# Reading an antibody interface on an archaeal Trm112 family protein

The antibody in this post covers a patch built mostly from the target's helical stretch around Arg103 to Lys112 and the segment near its C-terminus. The patch is mixed. Val106 and Leu118 offer grease, Trp109 offers a broad aromatic face, and Arg103, Glu107, Arg108, Asp111 and Lys112 supply charges of both signs. At one edge, the light chain also reaches strand residues near Phe27 and Asp70.

The target is a Trm112 family protein from Archaea, and the binder is an antibody Fv with one heavy and one light chain. Every structure and every binding effect here was computed, not measured, and any of them could be wrong. Residues are numbered sequentially along each chain.

Target sequence: MCKLKYRLMDILACPMCRNFPLRLIVFSRDSRYSVKETMRCELYCSYHDGLIEQLKETNCKECYSFEITDGLLICQRCGRWYAIIDEIPIMLPDNFRDRKREREFVERWGDKIPPEILKTLSME

Starting binder, heavy then light: VH: QVQLQQSRAELARPGASVKMSCKASGYDFDAYMMQWVKQRPGQALEWIGYIFLNIDMKKNNQKFKDKATLTADKSSSTAYMQLSSLTSDDSAVYYCARYADEKDYWGQGTTLTVSS VL: DIVLTQSPAILSVTPGDSVSLSCRASQSVRNNLHWYQQRSHESPRLLITYTSTLASGIPSRFSGNGSGTDFTLNINSVETEDFGMYFCQQTYKSPRTFGGGTKLEIK

The two are predicted to dock like this:
């Protein structure tokens, strides 16, 4: 049972332009009762939204208590976005995007999606 | 300030159609989903559907697929709902609403009375 | 369609009481559960969005909690302006649906 943690963002890059890190926006997350072990991020902490070398402290125990169910990943270099649906980052190249699934995602989360991202849906 | 002004109360006969309006002001009309909601006297709210102009999306609740037609006019910042083939079950207050994650705005409601 | 069942249907209280209103969904709606207040002859007003986020301009005596299928609206120290109808709404799955409501009335 892989659960989606904030730490995964420390190893994700844009599938099109390979930019790292991706900007994370969390729409929904679950909490757990206990956290047995944690691992500090190596380069980028998406929970505190900062590079590890620039952060004085990281609250990894609190970070690991959350499981991300839904959200948005944004490549700040090329402007592409990728949905997180049901704990799965949908990291697909452009030619494999499912426009119907993306429209359903917007119906569910549209008021949380930055307007500049919404515009890219209509550029088809 | 954000305001949704709905059209006047309507009185109609069974079988007729009515078209009601919701004029928006104080915000970028295209940028937000506009929803329509029905409330019969003393009853719960029912979601009719939405229109979202910026991304050319709209959807009706299947229950209202052949009853309600949602349209909008960008130039006048006005959303419209047409109800067709009216019956007494269509007698209700109809609201338009702009939904956001921290703030909502509702019109004052348009009362439709269908009587034979 | 996802059915939202609210309980109790009617809640009679004295100003100053603290109360909890229940909303149960027929299947998981994640955190996509919202609470509205509707006073007599008025349009609905958003109180709580996404389970626990207080809407803009809403007093802190209102709070929400829950997840998945079981949700609660709390009103700490009811005030006279709080009497009226309360509805929950889910926006997780189309069609969006509302609960049947809880009437909060003065005892």
């Amino acid at each position: 049972m892989c659960k989606l943690k904030y730490r995964l963002m420390d190893i994700l890059a844009c599938p099109m332009c390979r930019n790292f890190p991706l900007r994370l926006i969390v729409f929904s997350r679950d909490s757990r009762y206990s956290v047995k072990e944690t691992m500090r991020c190596e380069l980028y902490c998406s929970y505190h939204d900062g590079l590890i070398e620039q952060l004085k402290e990281t609250n990894c125990k609190e970070c690991y208590s959350f499981e991300i169910t839904d959200g948005l990943l944004i490549c700040q270099r090329c402007g592409r976005w990728y949905a997180i649906i049901d704990e799965i980052p949908i990291m697909l190249p452009d030619n494999f995007r499912d426009r119907k699934r993306e429209r359903e995602f917007v119906e569910r989360w549209g008021d949380k999606i930055p307007p500049e991202i919404l515009k890219t849906l209509s550029m088809e | 300030q954000v305001q949704l002004q709905q059209s006047r109360a309507e009185l109609a006969r069974p079988g007729a159609s009515v078209k009601m309006s919701c004029k928006a002001s104080g915000y970028d009309f295209d940028a937000y989903m506009m929803q329509w909601v029905k409330q019969r006297p003393g009853q719960a709210l029912e979601w009719i559907g939405y229109i979202f102009l910026n991304i050319d999306m709209k959807k009706n609740n299947q229950k209202f697929k052949d009853k309600a037609t949602l349209t909008a006019d960008k130039s006048s910042s006005t959303a419209y709902m047409q109800l067709s083939s009216l019956t007494s079950d269509d007698s209700a207050v109809y609201y338009c609403a702009r939904y956001a994650d921290e703030k909502d705005y509702w019109g004052q409601g348009t009362t439709l009375t269908v009587s034979s | 369609d996802i059915v939202l069942t609210q309980s109790p249907a009617i809640l009679s209280v004295t100003p100053g009481d603290s109360v909890s209103l229940s909303c149960r969904a027929s299947q998981s709606v994640r955190n996509n559960l919202h609470w509205y207040q509707q006073r007599s002859h008025e349009s609905p007003r958003l109180l709580i969005t996404y389970t626990s986020t207080l809407a803009s301009g809403i007093p802190s005596r209102f709070s929400g909690n829950g997840s998945g299928t079981d949700f609660t609206l709390n009103i700490n120290s009811v005030e006279t302006e709080d009497f009226g109808m309360y509805f929950c709404q889910q926006t997780y799955k189309s069609p969006r649906t509302f609960g049947g409501g809880t009437k909060l009335e003065i005892k």

In the starting model, the heavy chain's second loop (CDR-H2) lay over Glu107, Val106 and Leu118, while the light chain gathered around Trp109, Arg108 and Asp70. This design was the first reference. Each mutant was compared with the reference of the moment, which was replaced only when a mutant was predicted to be better.

## Heavy Met57→Trp and Asp101→Arg, light Arg30→Tyr

Swapped into the reference, the heavy Met57→Trp and Asp101→Arg and light Arg30→Tyr changes were predicted to impair binding severely, so none was kept. In the reference, Met57 in CDR-H2 lay against Arg103 and Glu107, Asp101 in CDR-H3 formed a salt bridge with Lys112, and light Arg30 in CDR-L1 paired with Asp70 and Asp86. The mutant gave no reliable placement on the target, so its new contacts can't be read. Putting Arg near Lys112 and removing a positive charge near two acids may both have hurt, but the three changes were not separated.

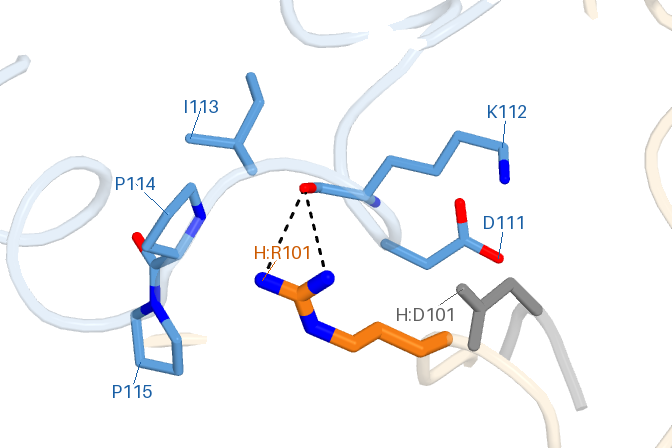
Heavy Asp101→Arg near target Asp111, Lys112 and Ile113, with the old side chain in gray, the new one in orange and the target's residues in blue. The close-ups each come from a single predicted structure, whose polar contacts are dashed; the discussion ignores those that don't recur across predictions.

## Light Asn32→His and Tyr92→Phe

Per the model, light Asn32→His with light Tyr92→Phe probably impaired recognition of the target, and by a large margin. The reference was unchanged. Asn32, in CDR-L1, had rested on Trp109. Tyr92, in CDR-L3, had lain against Arg108 and hydrogen-bonded to it through its own backbone. Both replacements look mild, and with no dependable pose for the mutant, the contacts don't explain the size of the loss or which change caused it.

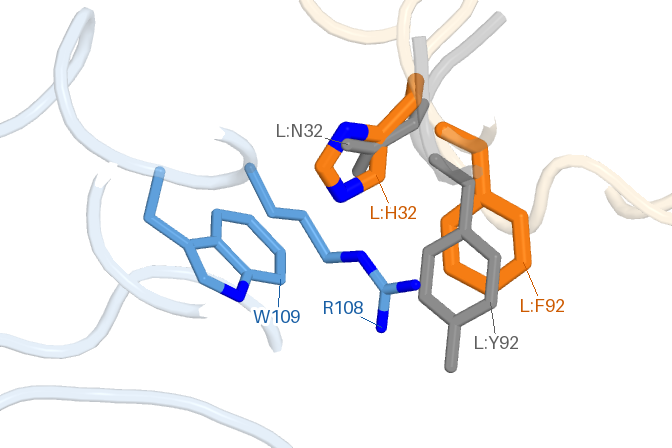
Light Asn32→His and Tyr92→Phe beside target Arg108 and Trp109.

## Heavy Asn54→His

Heavy Asn54→His, applied to this binder, yielded a predicted binder equivalent to the reference, which stayed in place. Asn54 sits in CDR-H2 and made only marginal contact with Lys119 and Ser122. His54 lay against Lys119 and hydrogen-bonded to its backbone. The new contact brought no predicted gain, perhaps because it formed at the rim of the interface.

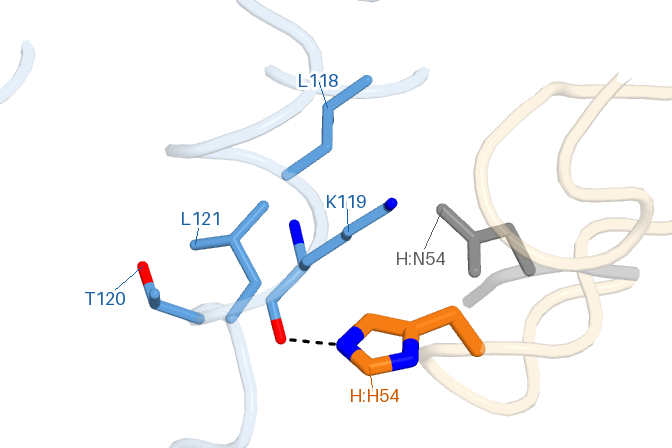
Heavy Asn54→His near target Leu118, Lys119 and Leu121.

## Light Arg96→Gly

In the light Arg96→Gly mutant, the interaction with the target was predicted to be greatly weakened, and Arg96 was retained. From CDR-L3, its side chain had hydrogen-bonded to the backbone of Glu107. Glycine has no side chain to do that, which probably accounts for at least part of the loss. The mutant's own pose was too uncertain to show more.

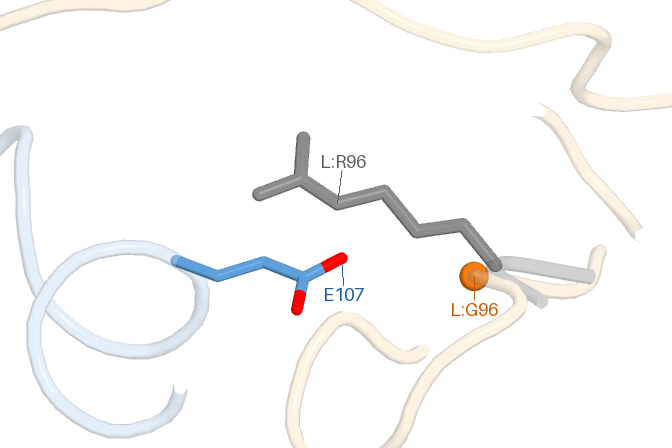
Light Arg96→Gly beside target Glu107.

## Light Tyr92→Leu and Arg96→Ala

Swapped into the reference, the light Tyr92→Leu and Arg96→Ala changes were predicted to impair binding severely, and the reference stood. Both residues belong to CDR-L3, with Tyr92 on Arg108 and Arg96 bonded to the backbone of Glu107. Alanine cannot replace arginine's hydrogen bond, a likely contributor. How much the loss of Tyr92's aromatic ring added is unknown, since the two changes came together and the mutant had no trustworthy pose.

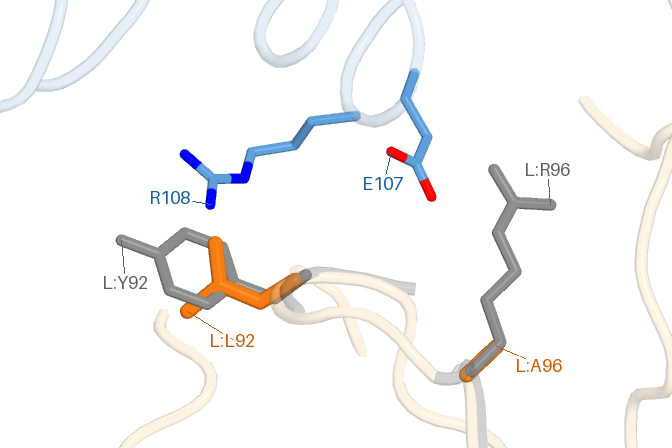
Light Tyr92→Leu and Arg96→Ala, laid onto the earlier design's pose, with target Glu107 and Arg108.

## Heavy Asp101→Asn, light Tyr50→Phe and Ser94→Lys

Per the model, heavy Asp101→Asn with light Tyr50→Phe and Ser94→Lys probably impaired recognition of the target, again by a large margin. None was carried forward. Asp101 had paired with Lys112, and asparagine lacks the charge to do so. Light Tyr50, in CDR-L2, had covered Trp109, Asp111 and Lys112, while light Ser94, in CDR-L3, only grazed Glu107. Losing Asp101's charge may have contributed, but the blame can't be divided, and the model settled on no clear pose.

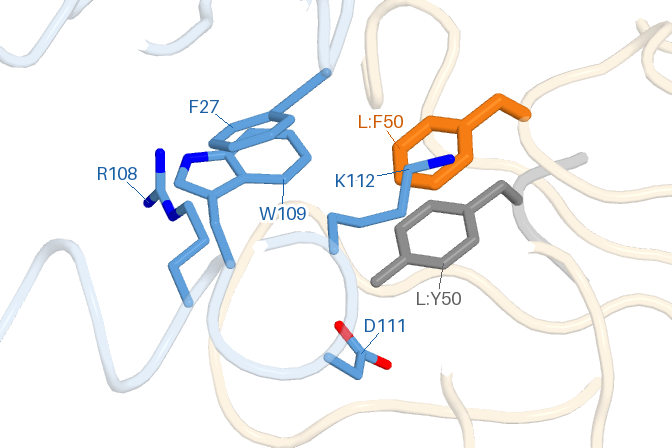
Light Tyr50→Phe near target Trp109, Asp111 and Lys112.

## Light Ser94→Gly

Light Ser94→Gly, applied to this binder, yielded a predicted binder equivalent to the reference, so Ser94 stayed. Its slight contact with Glu107 disappeared. Elsewhere, heavy Lys59 no longer lay against Glu107, while light Asn32 gained a hydrogen bond to the backbone of Arg108. Serine's small side chain probably had little to lose here.

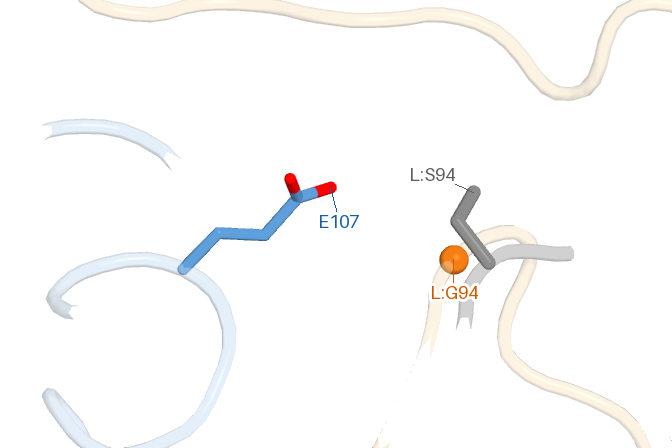
Light Ser94→Gly near target Glu107.

## Light Ser94→Lys

In the light Ser94→Lys mutant, the interaction with the target was predicted to be weakened, plainly though not drastically, and the reference held. Lys94 did form a salt bridge with Glu107. However, heavy Lys59, in CDR-H2, lost both its salt bridge and its packing with that same residue. Two lysines probably competed for one acid, so the new bond replaced an old one.

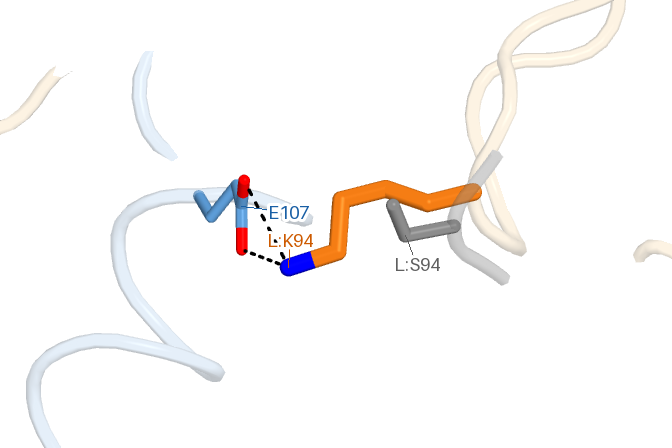
Light Ser94→Lys reaching toward target Glu107.

## Light Tyr50→Trp

Swapped into the reference, the light Tyr50→Trp change was not predicted to alter binding, and tyrosine remained. Trp50 still covered Trp109 and Lys112 but gave up contact with Asp111, while light Asn32 gained a hydrogen bond to the backbone of Arg108. One large aromatic side chain probably did much the same job as the other.

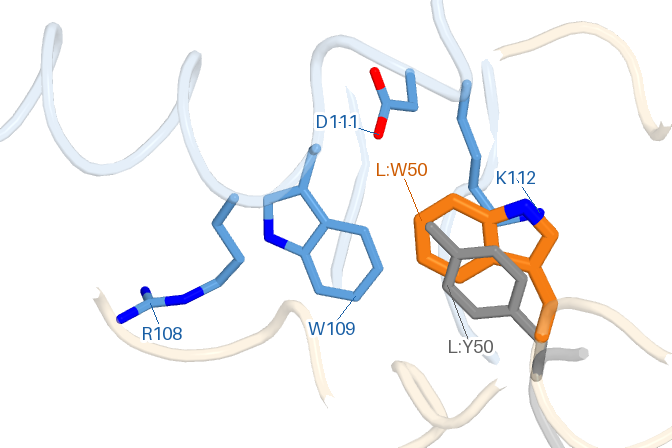
Light Tyr50→Trp over target Trp109, Asp111 and Lys112.

## Heavy Met57→Gln, light Asn32→Gln and Thr91→Trp

Per the model, heavy Met57→Gln with light Asn32→Gln and Thr91→Trp probably impaired recognition of the target, and the reference was kept. Gln57 held Arg103 but lost Glu107, and heavy Lys59 also lost its packing there. Light Gln32 kept Trp109 and added contacts with Arg108, including a hydrogen bond to its backbone. Light Trp91, in CDR-L3, moved from the edge of Arg108 onto Asp111. The weaker hold on Glu107 may have outweighed these gains, though no single change can be blamed.

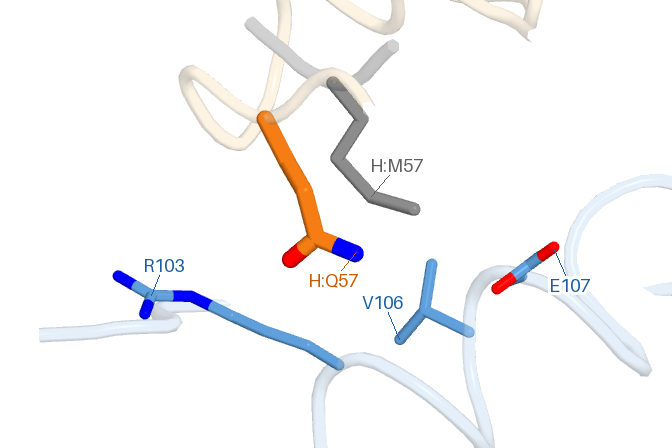
Heavy Met57→Gln near target Arg103, Val106 and Glu107.

## Heavy Phe52→Trp

Heavy Phe52→Trp, applied to this binder, yielded a predicted tighter binder of the target, and Trp52 joined the reference. Phe52, in CDR-H2, had touched only Leu118. Trp52 kept that contact and added Gly110, while neighboring Ile55 and Met57 both gained Met123. The larger aromatic side chain probably covered more of this greasy surface.

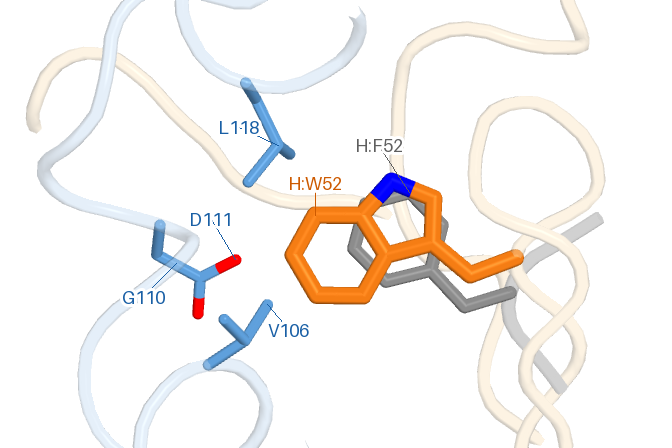
Heavy Phe52→Trp near target Val106, Gly110 and Leu118.

## Heavy Asn54→His and Ile55→Phe, light Asn31→Ile

In the mutant with heavy Asn54→His and Ile55→Phe and light Asn31→Ile, the interaction with the target was predicted to be strengthened, and all three changes entered the reference. His54 stayed against Lys119 and hydrogen-bonded to the backbone of Leu121. Ile55 had touched Leu118 and Met123, and Phe55 added Val106 and Leu121. Light Ile31, in CDR-L1, turned marginal contact with Ser28 and Trp109 into real packing. The added hydrophobic bulk is a plausible reason, but the changes were not tested apart.

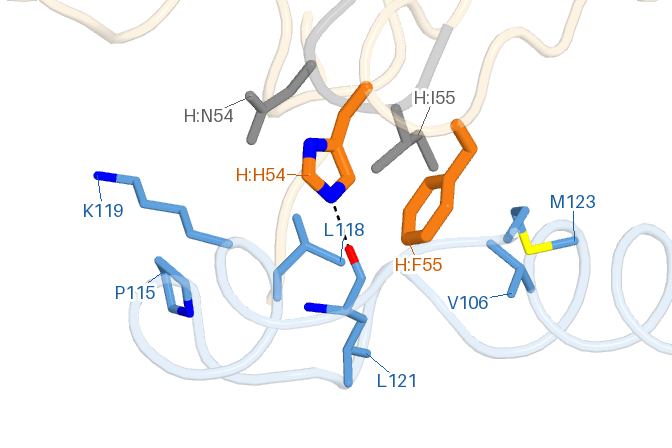
Heavy Asn54→His and Ile55→Phe near target Val106, Leu118, Lys119, Leu121 and Met123.

## Heavy Tyr99→His and Ala100→His

Swapped into the reference, the heavy Tyr99→His and Ala100→His changes were predicted to boost binding, and both were kept. Tyr99, in CDR-H3, had lain against Asp111, and His99 scarcely reached it. Ala100 had made only slight contact there, whereas His100 covered Asp111 and Leu118 and hydrogen-bonded to the backbone of Ile113. Heavy Asp30, in CDR-H1, also gained a salt bridge with Lys119. The larger, polar side chain at 100 probably helped, but the pair was not split.

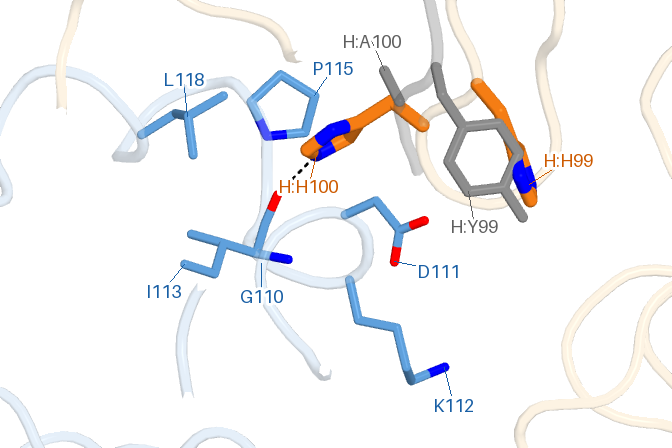
Heavy Tyr99→His and Ala100→His near target Asp111, Ile113 and Leu118.

## Heavy Tyr50→Trp and Lys59→Tyr, light Thr91→Asp

Per the model, heavy Tyr50→Trp and Lys59→Tyr with light Thr91→Asp probably impaired recognition of the target, and badly. The reference was untouched. Heavy Tyr50, in CDR-H2, lost its hydrogen bond to Glu107, and replacing Lys59 removed a salt bridge to the same residue. Light Asp91 ended up near Asp111, a like charge. New contacts with Pro115 did not make up for this. Poorer charge matching is the likeliest reason, though the shares are unknown.

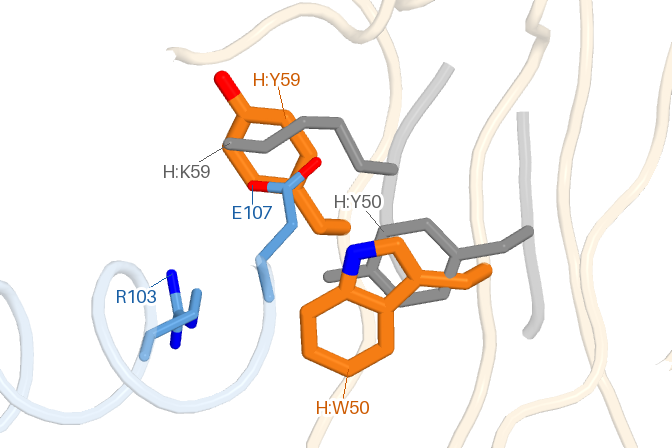
Heavy Tyr50→Trp and Lys59→Tyr near target Arg103 and Glu107.

## Heavy His54→Lys, light Arg30→Ser

Heavy His54→Lys with light Arg30→Ser, applied to this binder, yielded a predicted binder equivalent to the reference, so neither was adopted. Lys54 hydrogen-bonded to the backbones of Leu118, Lys119 and Leu121. Against that, light Ser30 lost Arg30's bonds to Thr69 and Asp70, and heavy Asp28 and Asp30 lost their salt bridges with Lys119. The gains and losses may have roughly canceled.

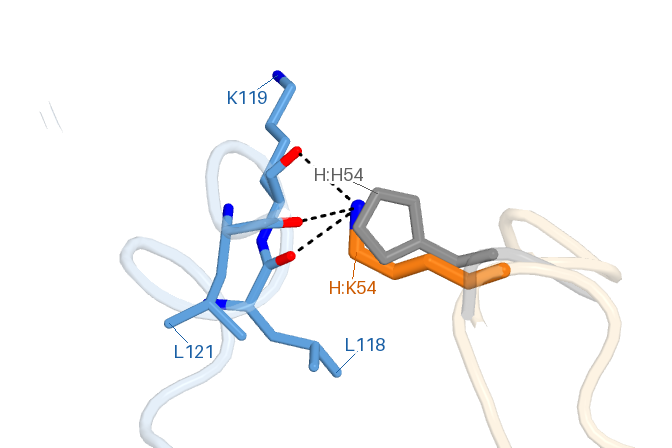
Heavy His54→Lys near target Leu118, Lys119 and Leu121.

## Heavy Tyr50→His

In the heavy Tyr50→His mutant, the interaction with the target was predicted to be preserved, and Tyr50 stayed. His50 kept both the packing and the hydrogen bond to Glu107. Around it, the salt bridges of heavy Lys59 with Glu107 and of Asp30 with Lys119 were lost, while new contacts with Pro115 appeared. Histidine, also aromatic and polar, probably served as a fair stand-in.

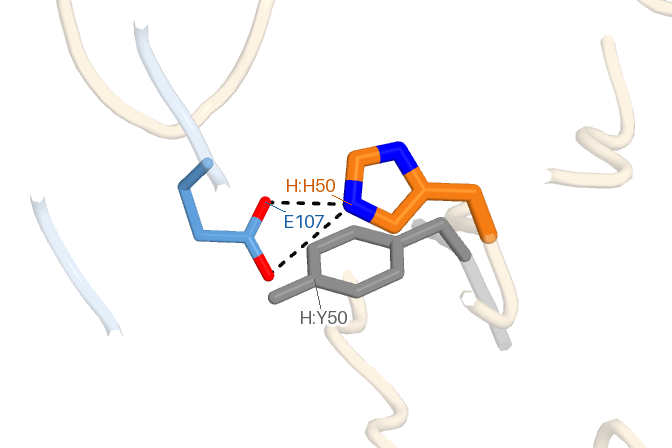
Heavy Tyr50→His beside target Glu107.

## Heavy Asp101→Gly

Swapped into the reference, the heavy Asp101→Gly change was not predicted to alter binding, and Asp101 remained. In this reference, residue 101 met Asp111 through a hydrogen bond between the two backbones, and Gly101 kept it. The side chain was probably not essential by this stage. Heavy Asp28 lost its packing on Lys119, without a predicted cost overall.

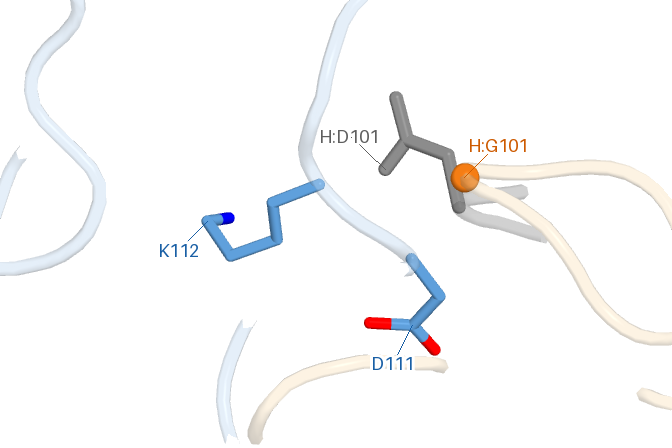
Heavy Asp101→Gly near target Asp111 and Lys112.

## The best design

The best design was therefore the reference that emerged from the heavy Tyr99→His and Ala100→His mutant. It carried heavy Trp52, His54, Phe55, His99 and His100 and light Ile31, and was predicted to bind far better than the starting binder.

Final binder, heavy then light: VH: QVQLQQSRAELARPGASVKMSCKASGYDFDAYMMQWVKQRPGQALEWIGYIWLHFDMKKNNQKFKDKATLTADKSSSTAYMQLSSLTSDDSAVYYCARHHDEKDYWGQGTTLTVSS VL: DIVLTQSPAILSVTPGDSVSLSCRASQSVRINLHWYQQRSHESPRLLITYTSTLASGIPSRFSGNGSGTDFTLNINSVETEDFGMYFCQQTYKSPRTFGGGTKLEIK

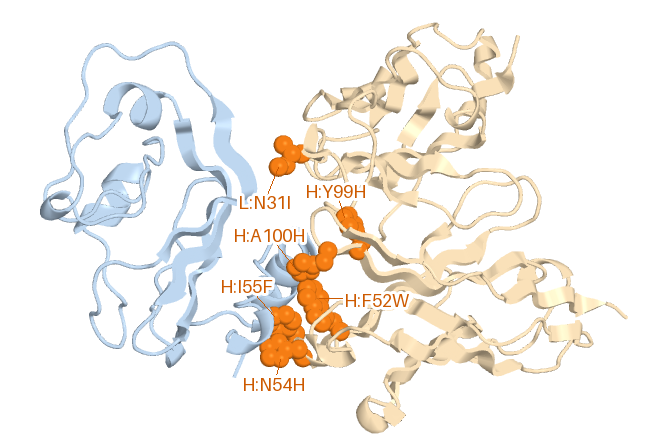
The whole final complex, with the target in pale blue, the binder in pale orange and the side chains that differ from the start shown as orange spheres.

## What this target wants from a binder

The predictions favor large hydrophobic side chains in the middle of CDR-H2, facing Val106, Leu118, Leu121 and Met123. Trp at heavy 52 has the clearest support because it was tested alone. Phe at heavy 55 and Ile at light 31 fit the same picture, but arrived together with another change.

Glu107 calls for polar and positive partners. At heavy 50, Tyr and His both kept its hydrogen bond and were predicted equivalent. Heavy Lys59 is worth keeping, though its replacement was tested only in company. A second lysine nearby, at light 94, is best avoided. Light Arg96 looks essential, since removing it alone was predicted to be very costly.

Around Trp109, a large aromatic at light 50 suits the surface. Tyr and Trp performed alike there, while Phe was tested only within a failing group. Light Asn32 and Tyr92 are safest left alone, although no change at either was isolated.

In CDR-H3, His at heavy 100 is favored for its reach to Asp111, Leu118 and the backbone of Ile113, with the caveat that His99 came with it. Heavy 101 tolerated Gly in the later reference, so the poor results with Arg and Asn there may owe much to their companions. At the rim, heavy 54 was forgiving, and acids at heavy 28 and 30 suit Lys119. Near Asp111, another acid is a poor bet.